Biochemist: What are the starting sequences, and how does the binder sit?

Structural biologist: The target is a Holliday junction resolvase from Acidithiobacillus, possibly one domain of it: MSGRRSRNKGSRAERELFGLLADRLGQVVTRNLSQTRDAGCDSLSVPGFAIECKRVETTFQNAWMRQAVEATHSGHEIPVVFYRQSHHPWRAAFRCSDLLNHQAYTGLAHLDLDDAATFMRERVAPC

The binder is a nanobody, numbered sequentially along its chain: QVQLQESGGGLVQAGGSLRLSCAASGRDFSRYTVGWFRQAPGTEREFVAAITLRGGSTYYADSVKGRFTISIDKAKNTVYLQMNSLKPEDTAVYYCAAGTTYSGGKQEQYWGQGTQVTVSS

Modelled complex:
């Protein structure tokens, strides 16, 4: 019962975020949404990323990134925390090690939605 | 071995501009991601901006986006950080770093010595 109430608020925030991501990621996200068509926006998937979504009144909490790291299913998934406070735009936190492709970089990079989408698009595209 | 040399720091009034440079010697930056970080006293080092040299994509901390521009001159093997509309809270030692991971898993990372940027109100 408790998970349902939290889920309902999180589901609306997730749908808002996924719509904004779909607008920026274009064909990659659209193809994934087509494969999940019965679920609408609830199951948006970006290959290679484990997305956490926080809609909160507080400032960014490092525990959110730890949760995202724990939620990854493989060593190839990059955890990302999208977060938004009321009256502020969405932002995304990435580990600097993932963003800069080297494990020795520490800390988090806090990007706006456009830069986050650029990184995600580059990471999904074949090289 | 790659050596990174930062330059361009200094004292500037709020609203002013500075351009930092990160010149590499030894090997070119062609497969490196180059980033700028900064650290004020009593704080953790924080990400400022990065450029991927393979794809040319740029990323900025949300606190500096719109004011700072990262770029590269590949012929000079030099990465720049143009800092405009500077604020006192931009005061820090700025570090350039370059890193890459080779296909065999071998990793390389290099840091410059840092350059002081001081923004007076």
């Amino acid at each position: 019962m408790s998970g349902r109430r939290s889920r309902n608020k999180g589901s609306r925030a997730e749908r808002e975020l996924f719509g904004l991501l779909a607008d920026r990621l274009g064909q990659v996200v659209t193809r994934n949404l087509s494969q999940t068509r019965d679920a609408g926006c609830d199951s948006l998937s970006v290959p290679g990323f484990a997305i956490e979504c926080k809609r909160v009144e507080t400032t960014f909490q490092n525990a959110w990134m730890r949760q995202a790291v724990e939620a990854t299913h493989s060593g190839h998934e990059i955890p990302v925390v999208f977060y938004r406070q009321s009256h502020h735009p969405w932002r995304a936190a990435f580990r600097c090690s993932d963003l800069l492709n080297h494990q020795a970089y520490t800390g988090l990079a806090h990007l706006d939605l456009d830069d986050a989408a650029t990184f995600m698009r580059e990471r999904v595209a074949p090289c | 071995q790659v050596q990174l040399q930062e330059s361009g720091g200094g004292l500037v009034q709020a609203g002013g501009s500075l351009r930092l440079s990160c010149a590499a010697s030894g090997r070119d930056f062609s497969r490196y991601t180059v980033g700028w970080f900064r650290q004020a006293p009593g704080t953790e080092r924080e990400f400022v901006a990065a450029i991927t040299l393979r794809g040319g994509s740029t990323y900025y901390a949300d606190s500096v986006k719109g004011r700072f521009t990262i770029s590269i001159d590949k012929a000079k093997n030099t990465v720049y950080l143009q800092m405009n509309s500077l604020k006192p809270e931009d005061t820090a030692v700025y570090y350039c770093a370059a890193g890459t991971t080779y296909s065999g898993g071998k990793q390389e990372q290099y840091w410059g010595q840092g350059t002081q940027v001081t923004v007076s109100s």

Structures and changes in binding here all come from computation, not measurement. The nanobody's framework and CDR2 lie against helical target residues, including L99, L100, D115 and E122, while CDR3 meets the target loop spanning N101 to Y105.

Biochemist: What does E to Y at position 108 do?

Structural biologist: Computed binding drops sharply. In CDR3, E108 hydrogen-bonds through its backbone to target H102. Tyrosine could in principle do likewise, but the variant has no reliable placement, so the cause is unclear.

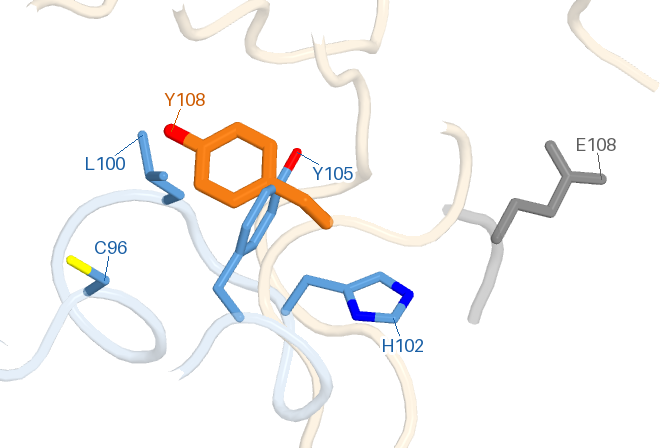
E to Y at 108, overlaid on the baseline pose near target H102 and Y105, with the old side chain gray, the new orange and the target blue. Each close-up shows one of several predicted models, with close polar atoms joined by dashes; the discussion ignores those that don't recur across predictions.

Biochemist: And Q to E next door, at 109?

Structural biologist: Predicted affinity is essentially unchanged. Glutamate keeps glutamine's contacts with target H102 and A104 but loses Y105. The starting design remains the baseline.

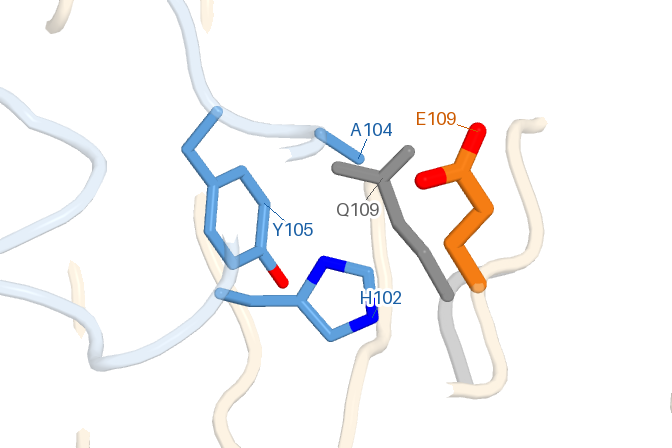
Q to E at 109, beside target H102, A104 and Y105.

Biochemist: In CDR2, what about S to Y at 57 with Y to W at 59?

Structural biologist: That variant ranks far worse. Both original residues hydrogen-bond to target E122, and Y59 also rests against target L99, T118 and F119. No dependable pose emerges. Larger rings may crowd the site, but neither change can be singled out.

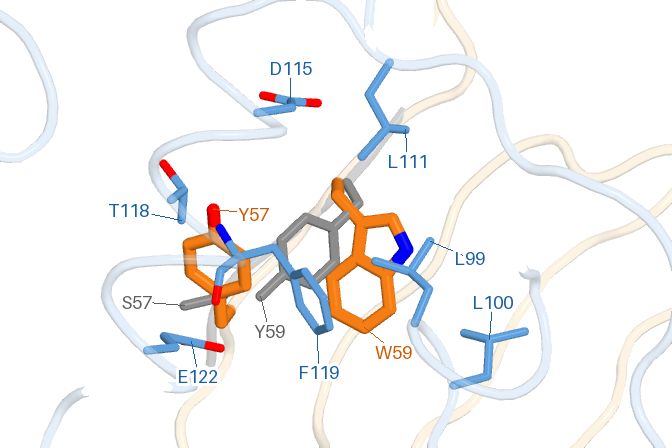
S to Y at 57 and Y to W at 59, overlaid on the baseline pose near target L99, F119 and E122.

Biochemist: Y to R at 59, alone?

Structural biologist: The modelled interaction gets much weaker, and the pose is uncertain. Arginine could pair with an acid, but probably cannot replace a ring lying against leucine and phenylalanine.

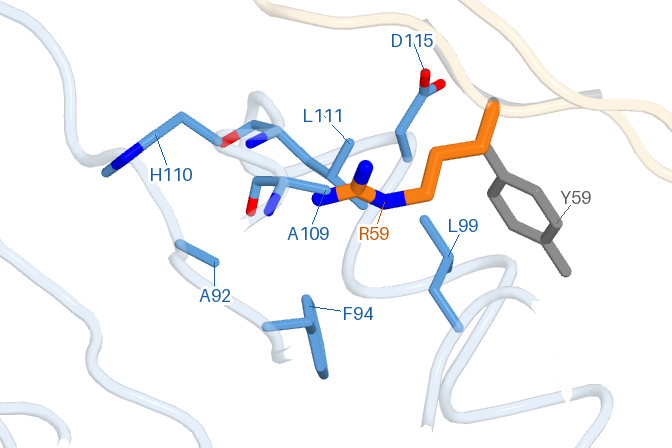
Y to R at 59, overlaid on the baseline pose near target L99, L111 and D115.

Biochemist: A to G at 50 plus G to P at 99?

Structural biologist: Predicted affinity decreases steeply, with no convincing pose. A50 in CDR2 only grazes target L100, while G99 in CDR3 makes a backbone hydrogen bond to target Y105. Proline restricts the backbone and lacks an amide hydrogen, which might matter, though the changes are not separated.

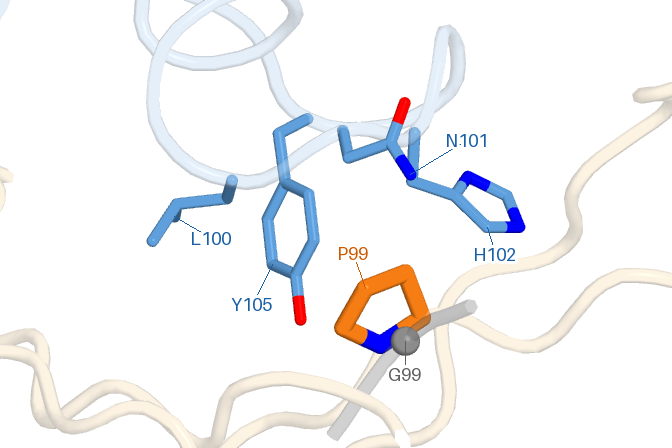
G to P at 99, overlaid on the baseline pose near target L100, H102 and Y105.

Biochemist: How does Y to Q at 59 fare?

Structural biologist: It ranks far worse and has no trustworthy placement. Glutamine can donate a hydrogen bond, as tyrosine does to target E122, so polarity alone seems insufficient.

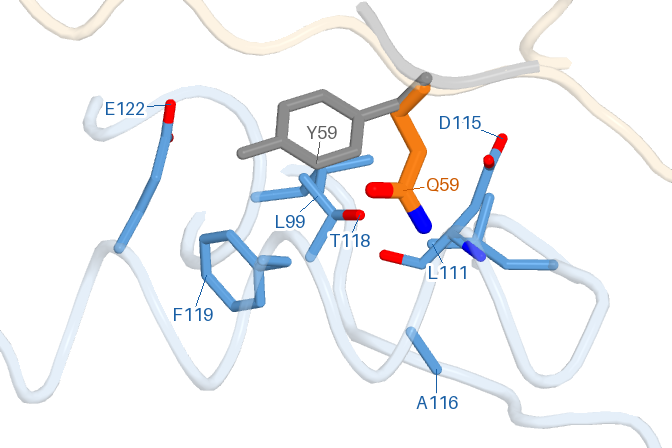
Y to Q at 59, overlaid on the baseline pose near target L99, F119 and E122.

Biochemist: Y to N at 59, with E to L at 108?

Structural biologist: Computed binding goes far down, leaving the pose unresolved. The pair removes the ring over target L99 and alters the residue bonded to target H102. Either could be responsible.

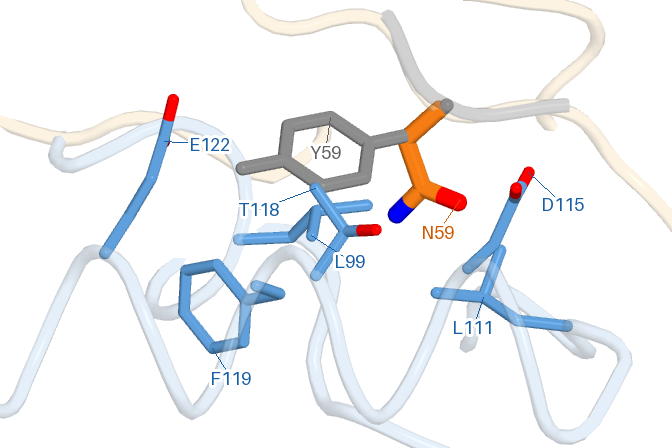
Y to N at 59, overlaid on the baseline pose near target L99, T118 and F119.

Biochemist: What about T to R at 52?

Structural biologist: Predicted affinity increases. This CDR2 threonine hardly reaches target E122, whereas the long, positive arginine forms a salt bridge with it, the likely source of the gain. This becomes the baseline.

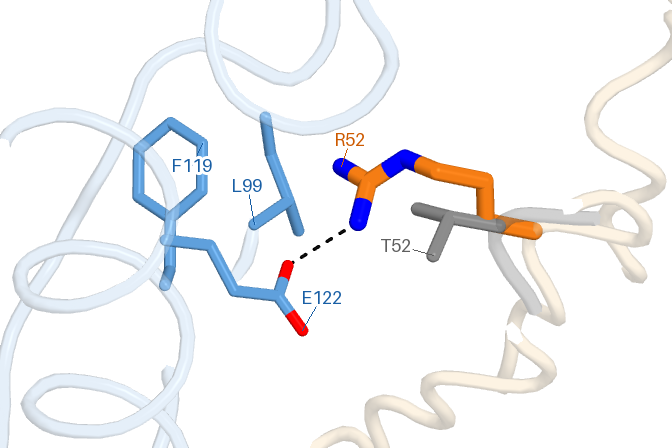
T to R at 52, with target L99, F119 and E122.

Biochemist: On that baseline, Y to Q at 59 with G to Y at 99?

Structural biologist: The modelled interaction becomes far weaker, with no reliable pose. Glutamine at 59 was already costly alone, so this says little about tyrosine replacing the glycine beside target Y105.

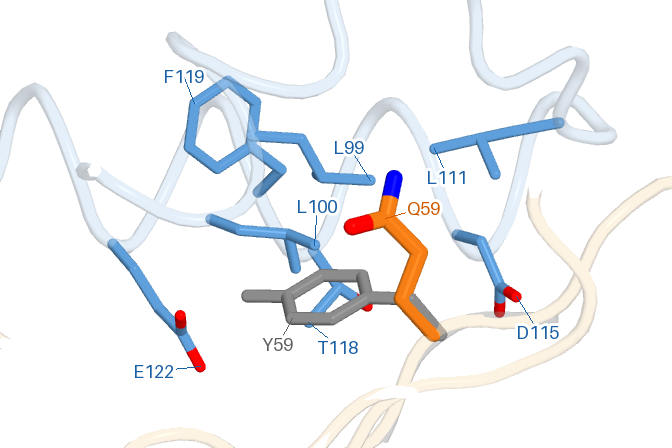
Y to Q at 59, overlaid on the baseline pose near target L99, F119 and E122.

Biochemist: T to I at 100, in CDR3?

Structural biologist: It ranks about level. Both side chains merely brush target H102. Binder R52 gains a hydrogen bond to the backbone of target L99, without evident benefit, and threonine stays.

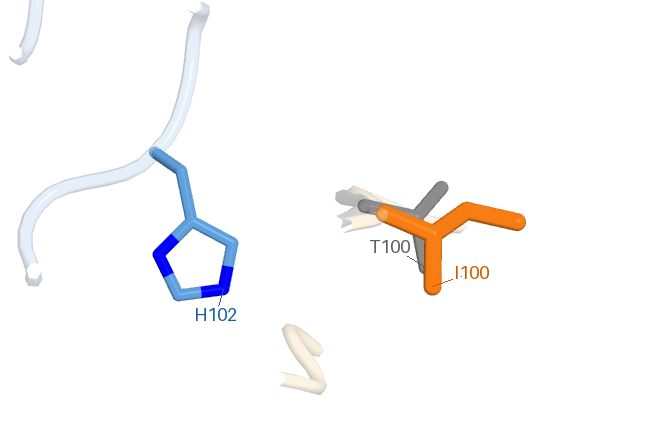
T to I at 100, beside target H102.

Biochemist: A to F at 50?

Structural biologist: Computed binding falls a long way. Where alanine skimmed target L100, phenylalanine presses against L99 and L100, but binder Y59 loses its contact with L99. The new ring may intrude on space the tyrosine needs.

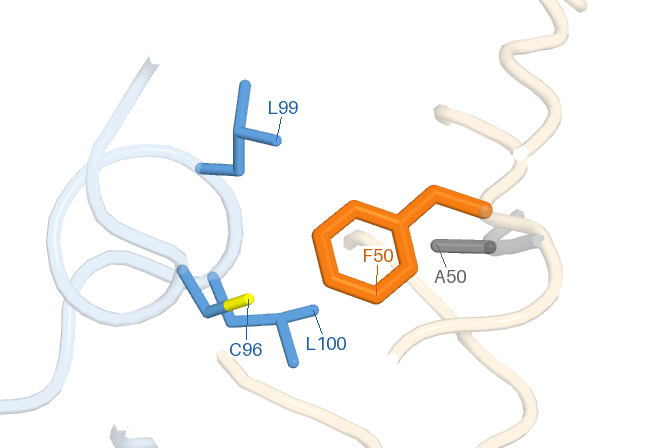
A to F at 50, with target C96, L99 and L100.

Biochemist: S to K at 57 together with Q to N at 109?

Structural biologist: This variant ranks worse. Serine's hydrogen bond to target E122 goes, and lysine only skirts T118 and E122, forming no salt bridge. Asparagine keeps the contact with target A104 and adds H102. The lost bond is a plausible cause, though not an isolated one.

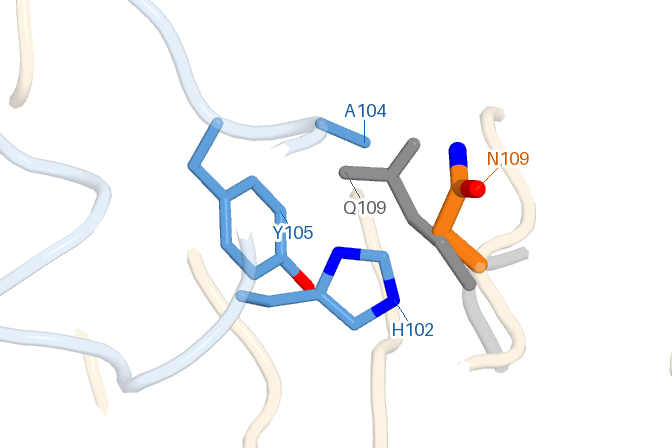
Q to N at 109, beside target H102, A104 and Y105.

Biochemist: And Y to R at 59, now that R52 is present?

Structural biologist: Predicted affinity again decreases greatly, and no firm pose is found. The salt bridge from 52 apparently cannot make up for tyrosine's contacts with target L99, F119 and E122.

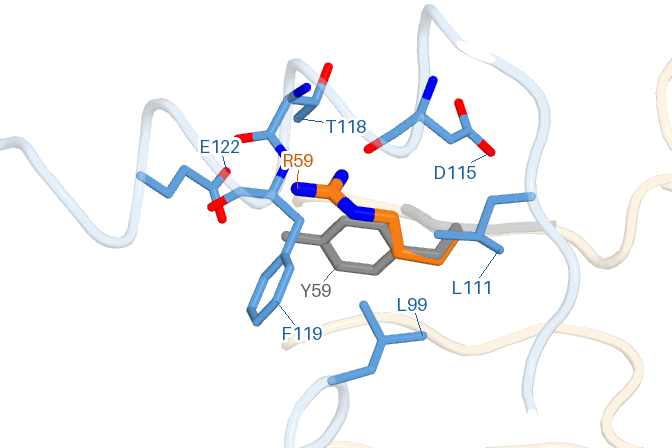
Y to R at 59, overlaid on the baseline pose near target L99, F119 and E122.

Biochemist: Q to K at 109?

Structural biologist: The modelled interaction gets stronger. Glutamine touched target A104, yet lysine makes no consistent contact with the target, so the contacts do not explain the gain. K109 joins R52 in the baseline.

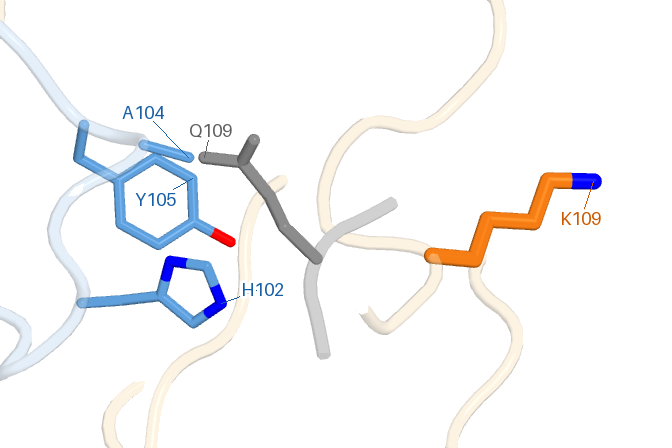
Q to K at 109, near target H102, A104 and Y105.

Biochemist: A to W at 97?

Structural biologist: Computed binding goes down heavily, and the placement is uncertain. A97, at the base of CDR3, sits against target Y105, where there is probably no room for tryptophan.

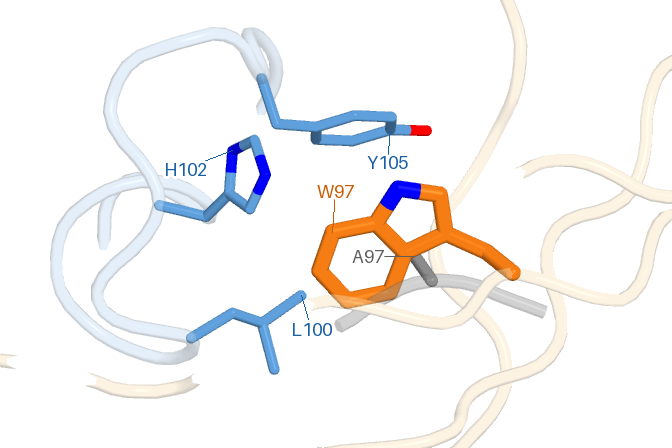
A to W at 97, with target L100, H102 and Y105.

Biochemist: G to L at 99?

Structural biologist: It ranks far worse. Glycine in this baseline only lightly touches target L100, H102 and Y105. Leucine packs against the first two, and binder T101 and Q107 gain hydrogen bonds. However, binder A97 loses target Y105, F37 loses C96, and Y59 loses T118. Local gains seem to come at the cost of the wider fit.

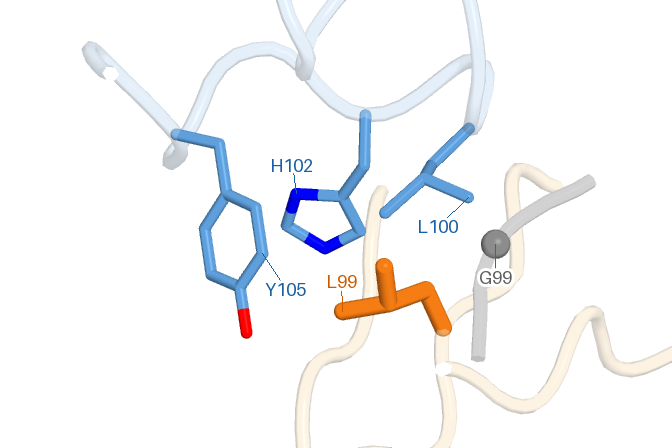
G to L at 99, with target L100, H102 and Y105.

Biochemist: G to N at 99, with K to F at 109?

Structural biologist: Predicted affinity increases, making this the baseline. Asparagine hydrogen-bonds to target Y105 and the backbone of L100, and lies against H102 and Y105. Unlike lysine, phenylalanine covers target H102, A104 and Y105. Binder A98 and Y110 lose backbone bonds to Y105, and F37 loses target C96. An amide and a ring plausibly suit this partly polar, partly aromatic loop, but the credit belongs to the pair.

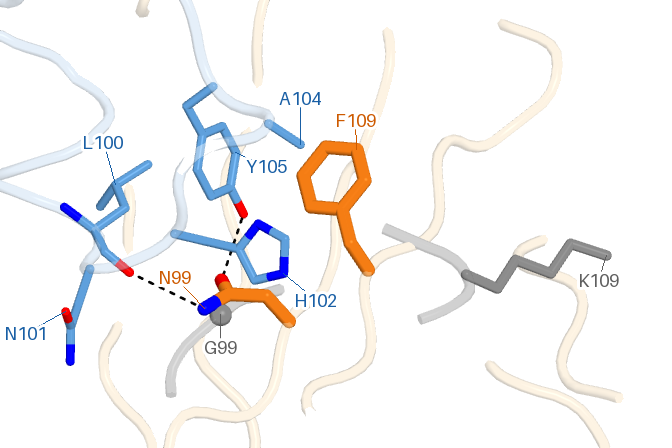
G to N at 99 and K to F at 109, with target L100, H102, A104 and Y105.

Biochemist: S to N at 57 with Y to L at 59?

Structural biologist: The modelled interaction gets much weaker. Serine's faint contact with target E122 disappears. Leucine touches target L99, L100 and A109, but gives up T118, F119 and the hydrogen bond to E122. The pose shifts, with binder F37 and F47 changing partners. Losing tyrosine is the likelier cause, given the earlier variants.

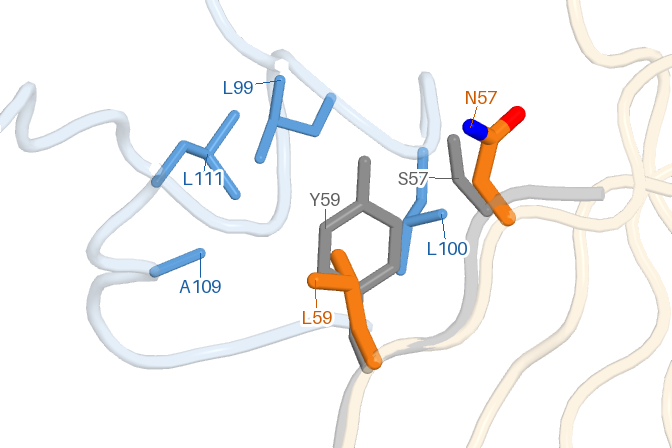
Y to L at 59 and S to N at 57, with the old binder overlaid on the new pose near target L99, L100 and A109.

Biochemist: Which design comes out best overall?

Structural biologist: The one carrying R52, N99 and F109, which ranks far better than the start and has a confidently predicted interface: QVQLQESGGGLVQAGGSLRLSCAASGRDFSRYTVGWFRQAPGTEREFVAAIRLRGGSTYYADSVKGRFTISIDKAKNTVYLQMNSLKPEDTAVYYCAANTTYSGGKQEFYWGQGTQVTVSS

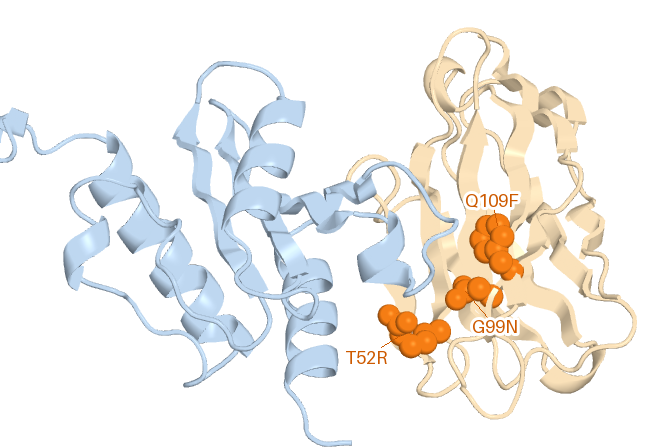
The final complex, with the target pale blue, the binder pale orange and the changed side chains as orange spheres.

Biochemist: So what does this target want from a binder?

Structural biologist: The predictions favor tyrosine at binder position 59, covering target L99, T118 and F119 while bonding to E122, and arginine at 52 to pair with that same acid. At the target's H102 to Y105 loop, they favor asparagine at 99 together with phenylalanine at 109.

The framework also contributes, although it was never varied. Binder F37 and F47 cover the hydrophobic patch around target L100, D62 pairs with target R91, and K65 with target D112 and D115.

The predictions argue against replacing Y59, putting large rings at 50 or 97, or using leucine at 99 or tyrosine at 108. Extra local contacts appear to be of little value when they disturb the surrounding fit.